# A minibinder for the strand edge and helical patch of a Prevotellaceae pseudouridylate synthase

The target was a pseudouridylate synthase from Prevotellaceae, possibly a single domain of the protein. The site combined an exposed β-strand with a neighbouring helix and several loops. All structures and binding outcomes described here were computed rather than measured.

Target sequence: MIDLNDIDIHELLPQQEPFVMVDKLTHFDEKKTCTRFTVRQDNLFVEAGRLDACALAENIAQTCAARLGYVNKYILKRAIQVGFIGAIRGMRVFDTPKVGDVLDTSIEVVEQIMDLTLVNAIVKMGEKTLATAEMKIALAEEVMQ

Starting binder, 74 residues: MKKKPKYIIEFDFELNPKNPNFYTITVKIKWFDGDKELSETLKVEVPKKELKEFLFFFSLFFMLEVKRRLDKRV

Structure prediction before any mutation:
Amino acid sequence: MIDLNDIDIHELLPQQEPFVMVDKLTHFDEKKTCTRFTVRQDNLFVEAGRLDACALAENIAQTCAARLGYVNKYILKRAIQVGFIGAIRGMRVFDTPKVGDVLDTSIEVVEQIMDLTLVNAIVKMGEKTLATAEMKIALAEEVMQ
Amino acid sequence: MKKKPKYIIEFDFELNPKNPNFYTITVKIKWFDGDKELSETLKVEVPKKELKEFLFFFSLFFMLEVKRRLDKRV
């Protein structure tokens, strides 16, 4: 069993700073992946002390990328693959966080058909739900070919 | 009762049927002014051969542009 606390999130993601929107992988199993992110003043999506609503979509997408990175690196033992948002379906934003707030994001795999993965996502701050979304993730090779 | 969302965002892309060397990227944003539902659709054309690099970088920067449009609401 791999201790998730020992994983550097940057090893799982194709993104580099300052574009990284997740800090830590906090849970992984067959269907579910969770991450944690603290909103910092110097974040690209922060304006007037608040994280932009659309940055929550990127936070969800990078949670999906972290799952893919974990599977590739620790399960399949192969190089990191780039995935893309293929679609966002009905992303609902209820509120936006402030600098200093901690986001806990979870994704659950609903369906995986070939090279497309459909997930349901929830972004929380404590017990408060900030956003929900249905998102399709495609691998770069399938999208580009 | 479930809360009413402040925003609903959709994103998709597909091959342009009129020009198969391009993909059309569509972002739809919905928000509410009291009971009135308002929406805006943004479409961008991207050359097929540039799509991979565009999606990798543009999805991040495109979300910044969506943010700017949402922030311009009064």

In the starting model, the binder's first strand paired with the target strand, K6 and Y7 making backbone hydrogen bonds with target V93, I9 with M91, and F11 with I88. The binder's helix lay against target F19, F45, C54, E58, V82 and F84. Each trial made one or more swaps in the binder and was compared with the best design so far.

## The helix and its surroundings

Trial 1, V44I, left computed binding about the same and was not kept. This position in the binder's third strand had no steady contact with the target as either valine or isoleucine, so the extra carbon presumably had little to act on.

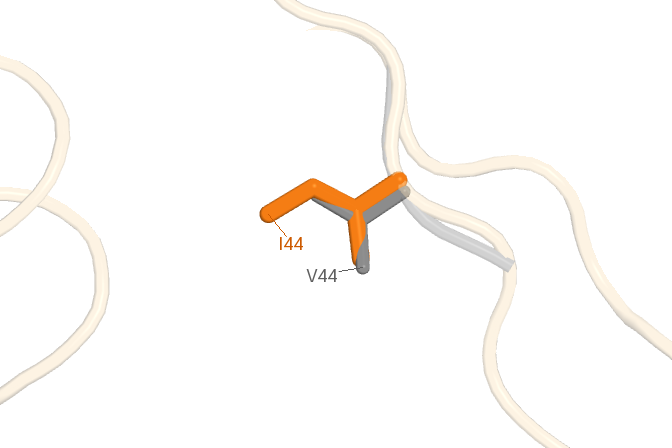
Binder swap V44I, with no target residue close enough to draw; close-ups show old side chains in gray, new ones in orange and target residues in blue. Each close-up shows one of several predicted models, with close polar atoms joined by dashes; a bond that most other predictions lack is treated as absent in the text.

In trial 2, the helix swap M63L ranked about level with the starting design, which stayed in place. Leucine packed against target C54 as methionine had, suggesting that either hydrophobic side chain could cover this spot.

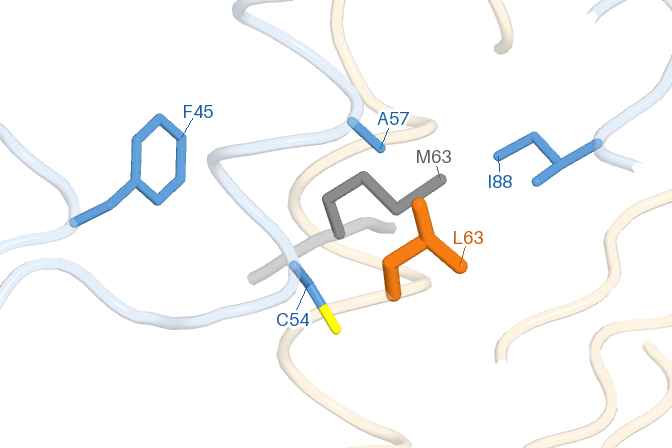
Binder swap M63L beside target F45, C54, A57 and I88.

Trial 3 combined P5Q/L51R/L60M and ranked worse. Binder P5 had rested on target R92 and F94, and binder L60 on target F19, F45 and E58, while binder L51 had no steady partner. The variant could not be placed with confidence. Replacing proline and leucine with more flexible residues may have loosened both patches, but no single swap could be blamed.

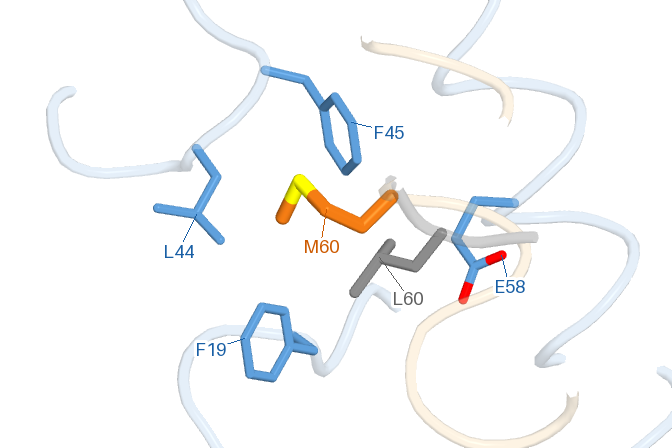
Binder swap L60M with target F19, L44, F45 and E58.

With I8V/F56H/F61Y in trial 4, the modelled interaction was essentially unchanged. Binder residue 8 still only grazed the target, and H56 retained the packing on target V82. Binder Y61 lost the contact with target F19, but binder F58 reached target I85 and binder S59 reached target E58. Gains and losses may have cancelled, and the swaps were dropped.

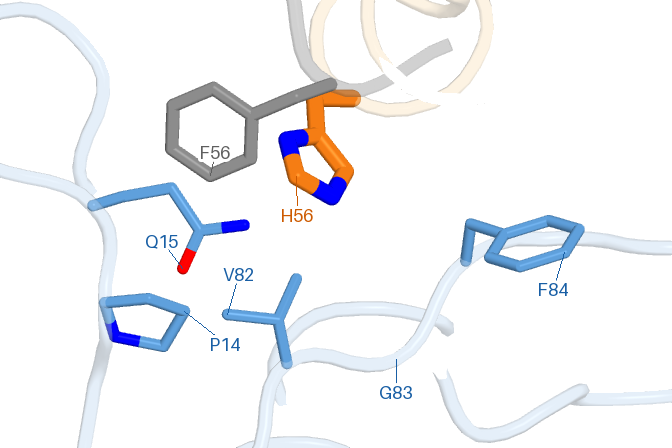
Binder swap F56H among target P14, Q15, V82, G83 and F84.

Trial 5, K52R, scored about even with the starting design and was set aside. The helix lysine had lain against target M144, whereas arginine merely brushed target A140, E141 and E142. Although the charges were complementary, no salt bridge formed with either glutamate.

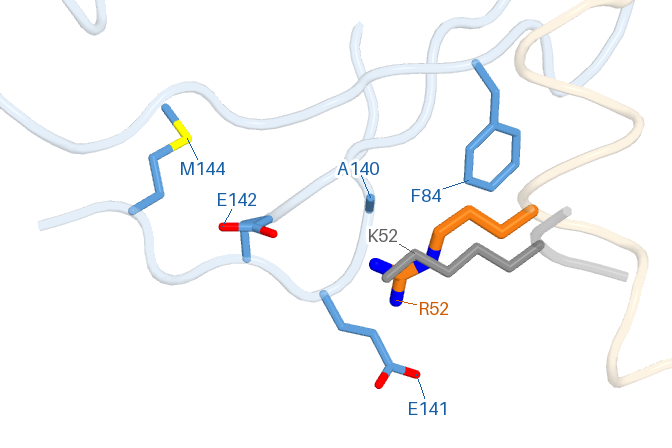
Binder swap K52R near target F84, A140, E141, E142 and M144.

K4F/Y7W/M63F, in trial 6, was computed to be neutral. Binder residue 4 remained at the fringe of target F94. Binder W7 preserved its backbone bond to target V93 and extended to T96, while binder F63 added target A57 to its contact with C54. There seemed to be room for larger rings, but with no net benefit they were not kept.

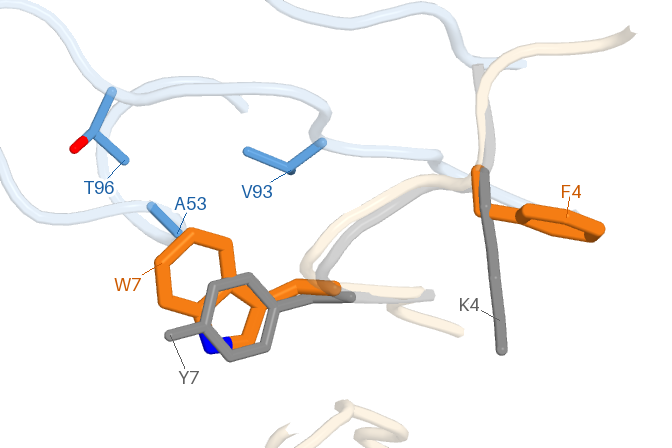
Binder swaps Y7W and K4F with target A53, V93 and T96.

Computed binding hardly moved with R68K in trial 7. The swap conserved a positive charge at a helix position where neither residue steadily touched the target. The starting sequence remained the best design so far.

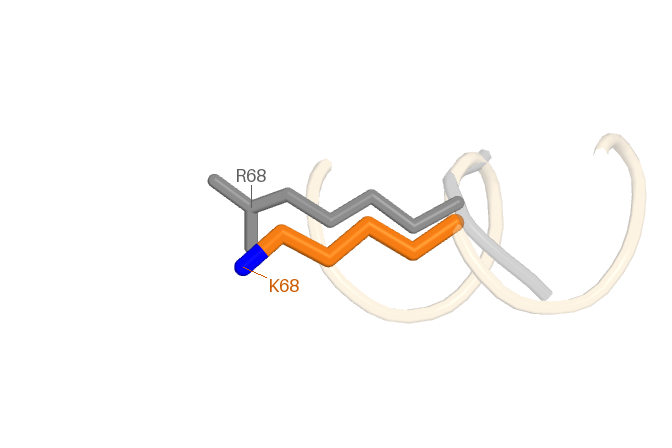
Binder swap R68K, with no target residue near enough to be drawn.

## The paired strand and its flanks

Trial 8 introduced K3G/K6Y/F56V, and computed binding went down. Both binder lysines had packed on target F94, K6 had formed a salt bridge with target D95, and binder F56 had covered target V82. No reliable pose emerged. Loss of the charge pair or of side-chain bulk could have contributed.

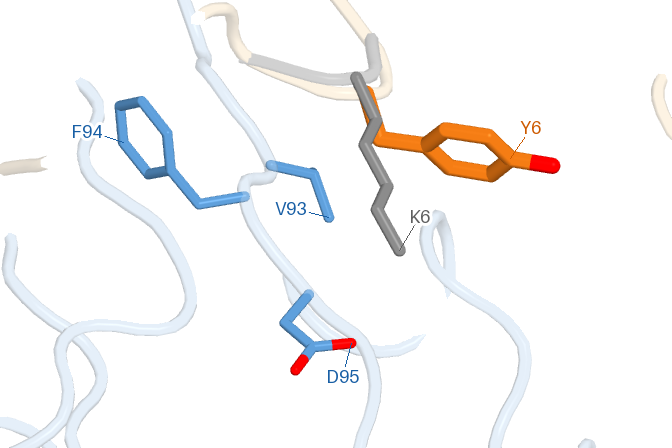
Binder swap K6Y beside target V93, F94 and D95.

In trial 9, I9T/F11R/F13W scored far below the starting design. All three positions lay in the pairing strand, where binder I9 bonded to target M91, F11 packed on target I85, A87 and I88, and F13 covered target G86. The variant's placement was uncertain. Putting a charged arginine on that nonpolar surface was a plausible cost, though the other swaps may have added to it.

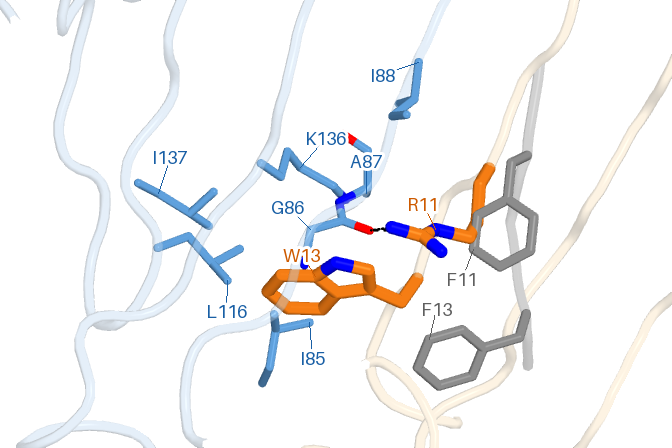
Binder swaps F11R and F13W along target I85, G86, A87 and I88.

Trial 10 made the swap E10D, which was computed to be favorable and became the best design so far. The glutamate in the binder's strand had only skimmed target I88 and G90, whereas aspartate hydrogen-bonded to the backbone of G90. With the charge unchanged, the gain probably came from geometry: a side chain shorter by one methylene could set its carboxylate against the target's main chain.

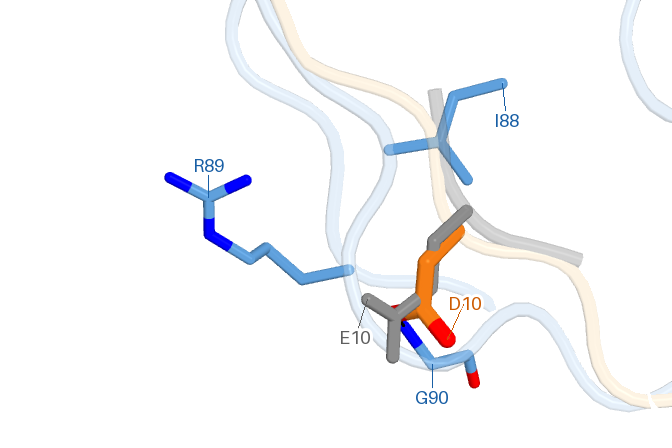
Binder swap E10D with target I88, R89 and G90.

The modelled interaction got weaker with K3I/K6V/Y23T in trial 11. Binder I3 still packed on target F94, and residue 23, in the second strand, made no steady contact either way. Binder V6 kept the backbone bond to target V93 but lost both the packing on F94 and D95 and the salt bridge with D95. As in trial 8, the decline accompanied removal of both lysines, with K6 the likelier, though unproven, contributor.

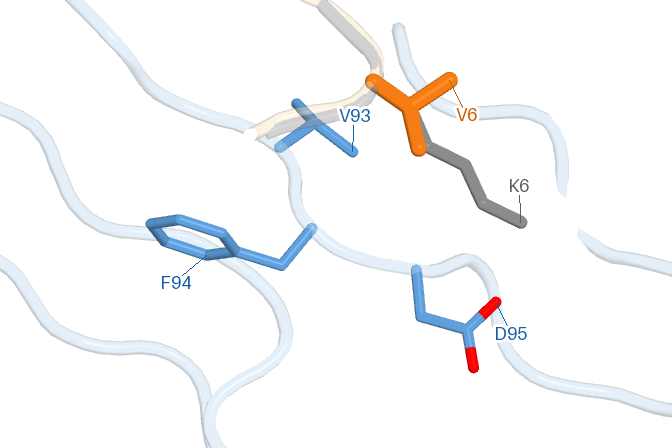
Binder swap K6V next to target V93, F94 and D95.

Trial 12, Y7R/I8N/L55Y, ranked worse than the E10D design. Binder Y7 had packed on target A53 and V93, but arginine scarcely reached V93, and binder N8 gave up the contact with target G90. Binder Y55 stayed on target F84. The pose shifted so that binder I9 paired with target V93 in place of K6 and Y7, suggesting that the strand had slipped out of register.

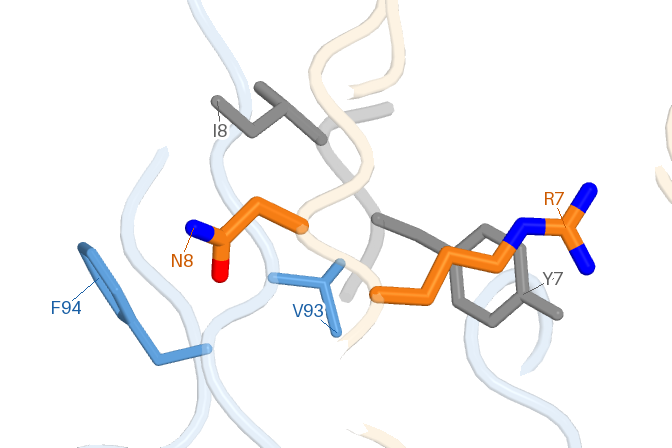
Binder swaps Y7R and I8N near target V93 and F94, with the old binder laid onto the new pose.

For K3Y/P5V/F11D, in trial 13, computed binding fell sharply. The first two swaps altered the binder loop resting on target R92 and F94. The third put a carboxylate where phenylalanine had covered target I85 through I88. The model settled on no dependable pose. Burying a charge is costly, and this result echoed trial 9, although neither isolated position 11.

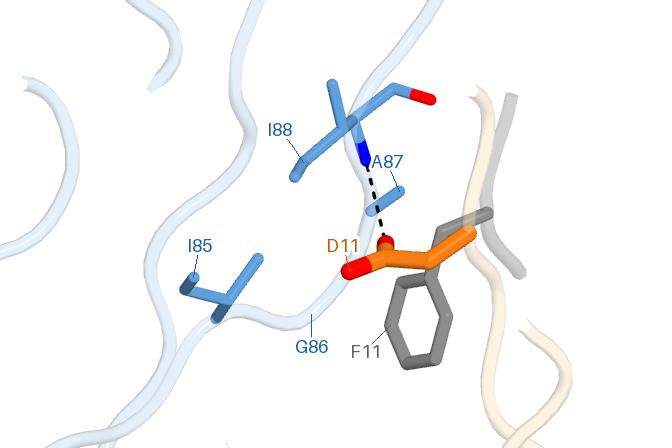
Binder swap F11D against target I85, G86, A87 and I88.

Trial 14, F11M/K48R/L51F, ranked about the same as the best design so far and was not adopted. Binder M11 maintained the backbone bond to target I88 and the packing on I85 and I88. In the binder's helix, F51 gained a contact with target F84, while R48 came only to the edge of target E141. An aromatic ring at position 11 thus appeared dispensable, at least alongside these swaps.

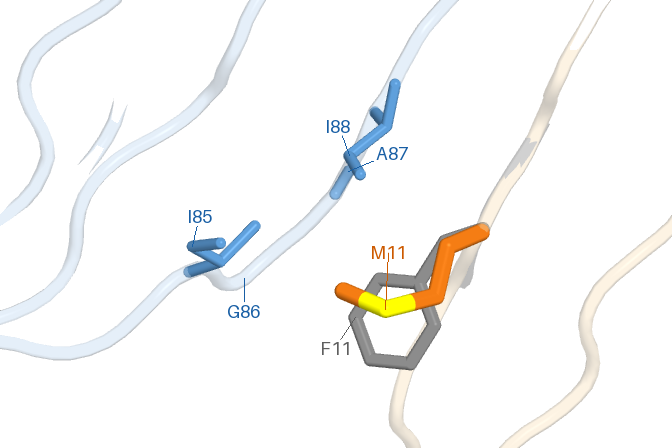
Binder swap F11M with target I85, G86, A87 and I88.

Y7Q/D10L/S59K, in trial 15, was computed to be strongly unfavorable. It removed the binder ring that lay on target A53 and V93, the aspartate bonded to target G90, and the serine that hydrogen-bonded to target E58. Lysine might have paired with E58, but the pose was too uncertain to tell. Leucine could not supply the side-chain hydrogen bond gained in trial 10, which may explain part of the loss.

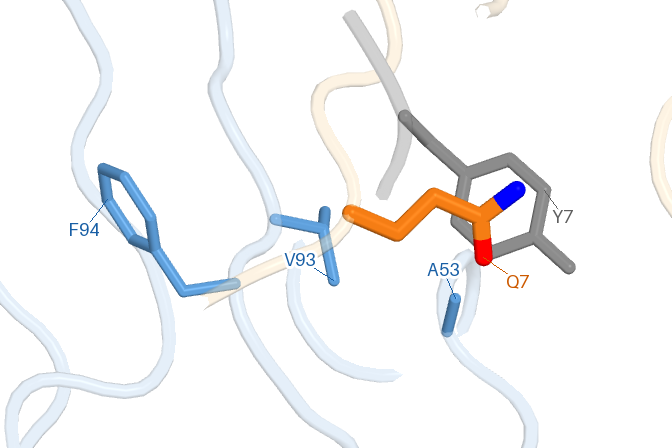
Binder swap Y7Q near target A53, V93 and F94, with the variant laid onto the earlier design's pose.

## The helix face over target C54 and E58

Trial 16 brought together S59R/L60I/M63I and scored far above the E10D design, replacing it as the best design so far. Binder R59 formed a salt bridge with target E58 where serine had offered a hydrogen bond. Binder L60 had no steady contact in the preceding model, but I60 packed on target F45 and C54. Binder I63 held on to C54 while releasing F45, and binder F61 gained target F19. A charge pair beside compact hydrophobic packing plausibly suited this surface, though the credit belonged to the swaps as a set.

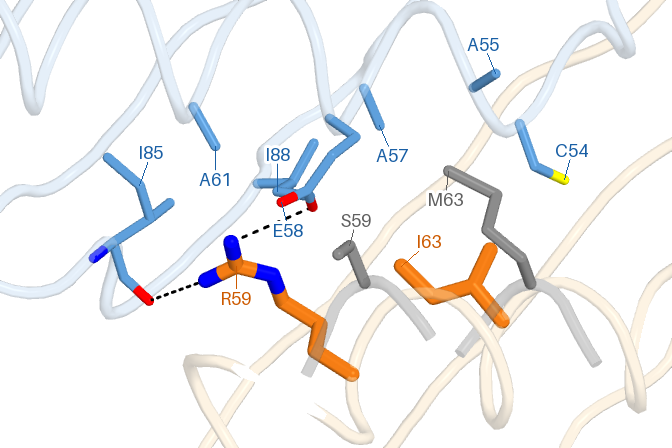
Binder swaps M63I and S59R with target C54, A55, A57, E58, A61, I85 and I88.

In trial 17, K4R/F56Y/L64Y made the modelled interaction stronger, and all three swaps were carried forward. Binder R4, like the lysine before it, only grazed target F94. Binder Y56 continued to pack on target V82 and F84, added hydrogen bonds to the backbone of V82 and G83, and bonded through its own backbone to target Q15. Binder Y64 kept leucine's contacts with target F45, D52 and C54 and added a hydrogen bond to E47. Tyrosine probably fitted both places because its ring could pack while its hydroxyl reached a polar partner, but the separate contributions were not resolved.

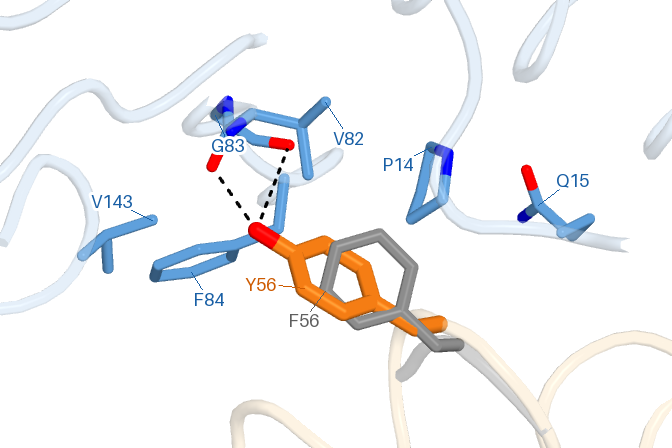
Binder swap F56Y among target P14, Q15, V82, G83, F84 and V143.

## Around target G83 to R89

Trial 18, F11L/D12E/F13L, ranked far worse than the design from trial 17. Binder L11 preserved the bond and packing with target I88, and binder E12 gained a salt bridge with target R89. Binder L13 made a backbone bond to target G86 but no longer touched F84. The pose shifted, drawing binder Y56 off target V82 and binder I60 off target C54 and E58. Since methionine had been tolerated at position 11, losing that ring alone was a doubtful explanation; the new strand contacts may instead have come at the helix's expense.

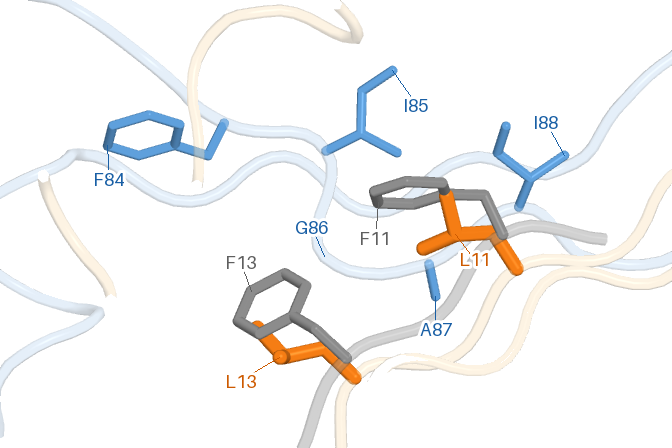
Binder swaps F11L and F13L along target F84, I85, G86, A87 and I88.

With K43S/K52L/R68K in trial 19, computed binding stayed about level, and the swaps were not retained. Binder residue 43, in the third strand, remained without a steady contact. Binder L52 packed on target G83 where lysine had brushed V143, and binder K68 formed a salt bridge with target E47. Binder Y56 lost its packing on target V82, possibly offsetting these additions.

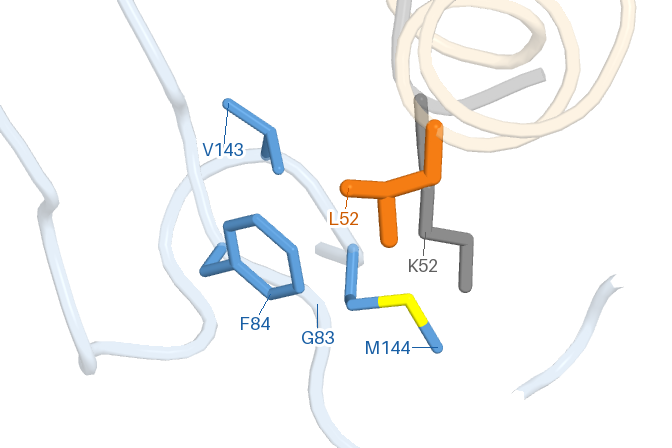
Binder swap K52L near target G83, F84, V143 and M144.

## The complex as a whole

The best design overall came from trial 17 and carried K4R/E10D/F56Y/S59R/L60I/M63I/L64Y. It ranked far better than the starting design, and its interface was predicted with confidence.

Final binder sequence: MKKRPKYIIDFDFELNPKNPNFYTITVKIKWFDGDKELSETLKVEVPKKELKEFLYFFRIFFIYEVKRRLDKRV

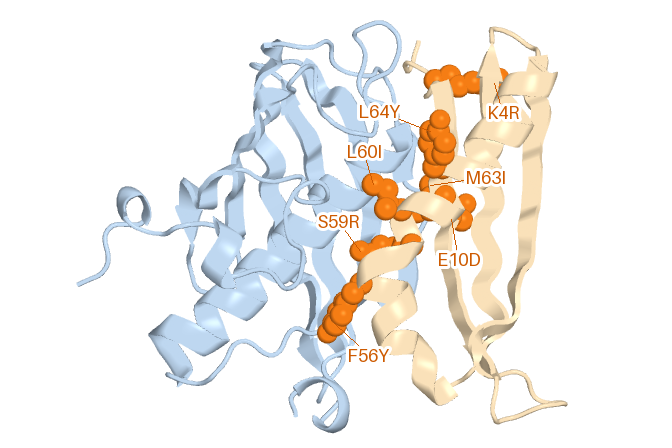
The whole final complex, with the target in pale blue, the binder in pale orange and side chains that differ from the start as orange spheres.

The predictions favored a binder strand paired with target I88, M91 and V93. Along it, they favored lysine at binder position 6 near target D95, an aromatic residue at 7 over target V93, and aspartate at 10 for the backbone of target G90, the only gain traced to a single swap. Phenylalanine or methionine suited position 11 over target I88, and phenylalanine at 13 covered target F84 and G86.

On the binder's helix, the predictions favored arginine at 59 opposite target E58, isoleucines at 60 and 63 against target C54, and tyrosines at 56 and 64, bonding respectively to the backbone of target V82 and G83 and to target E47. Conservative swaps at binder positions 44, 52 and 68 offered little.

The features to avoid, all inferred from combined swaps, were a charge at binder position 11, a polar replacement for the ring at 7, and the loss of P5, K6, D10 or F13. Extra contacts did not pay off in the predictions when they came with a shift in strand register or with the helix losing its packing.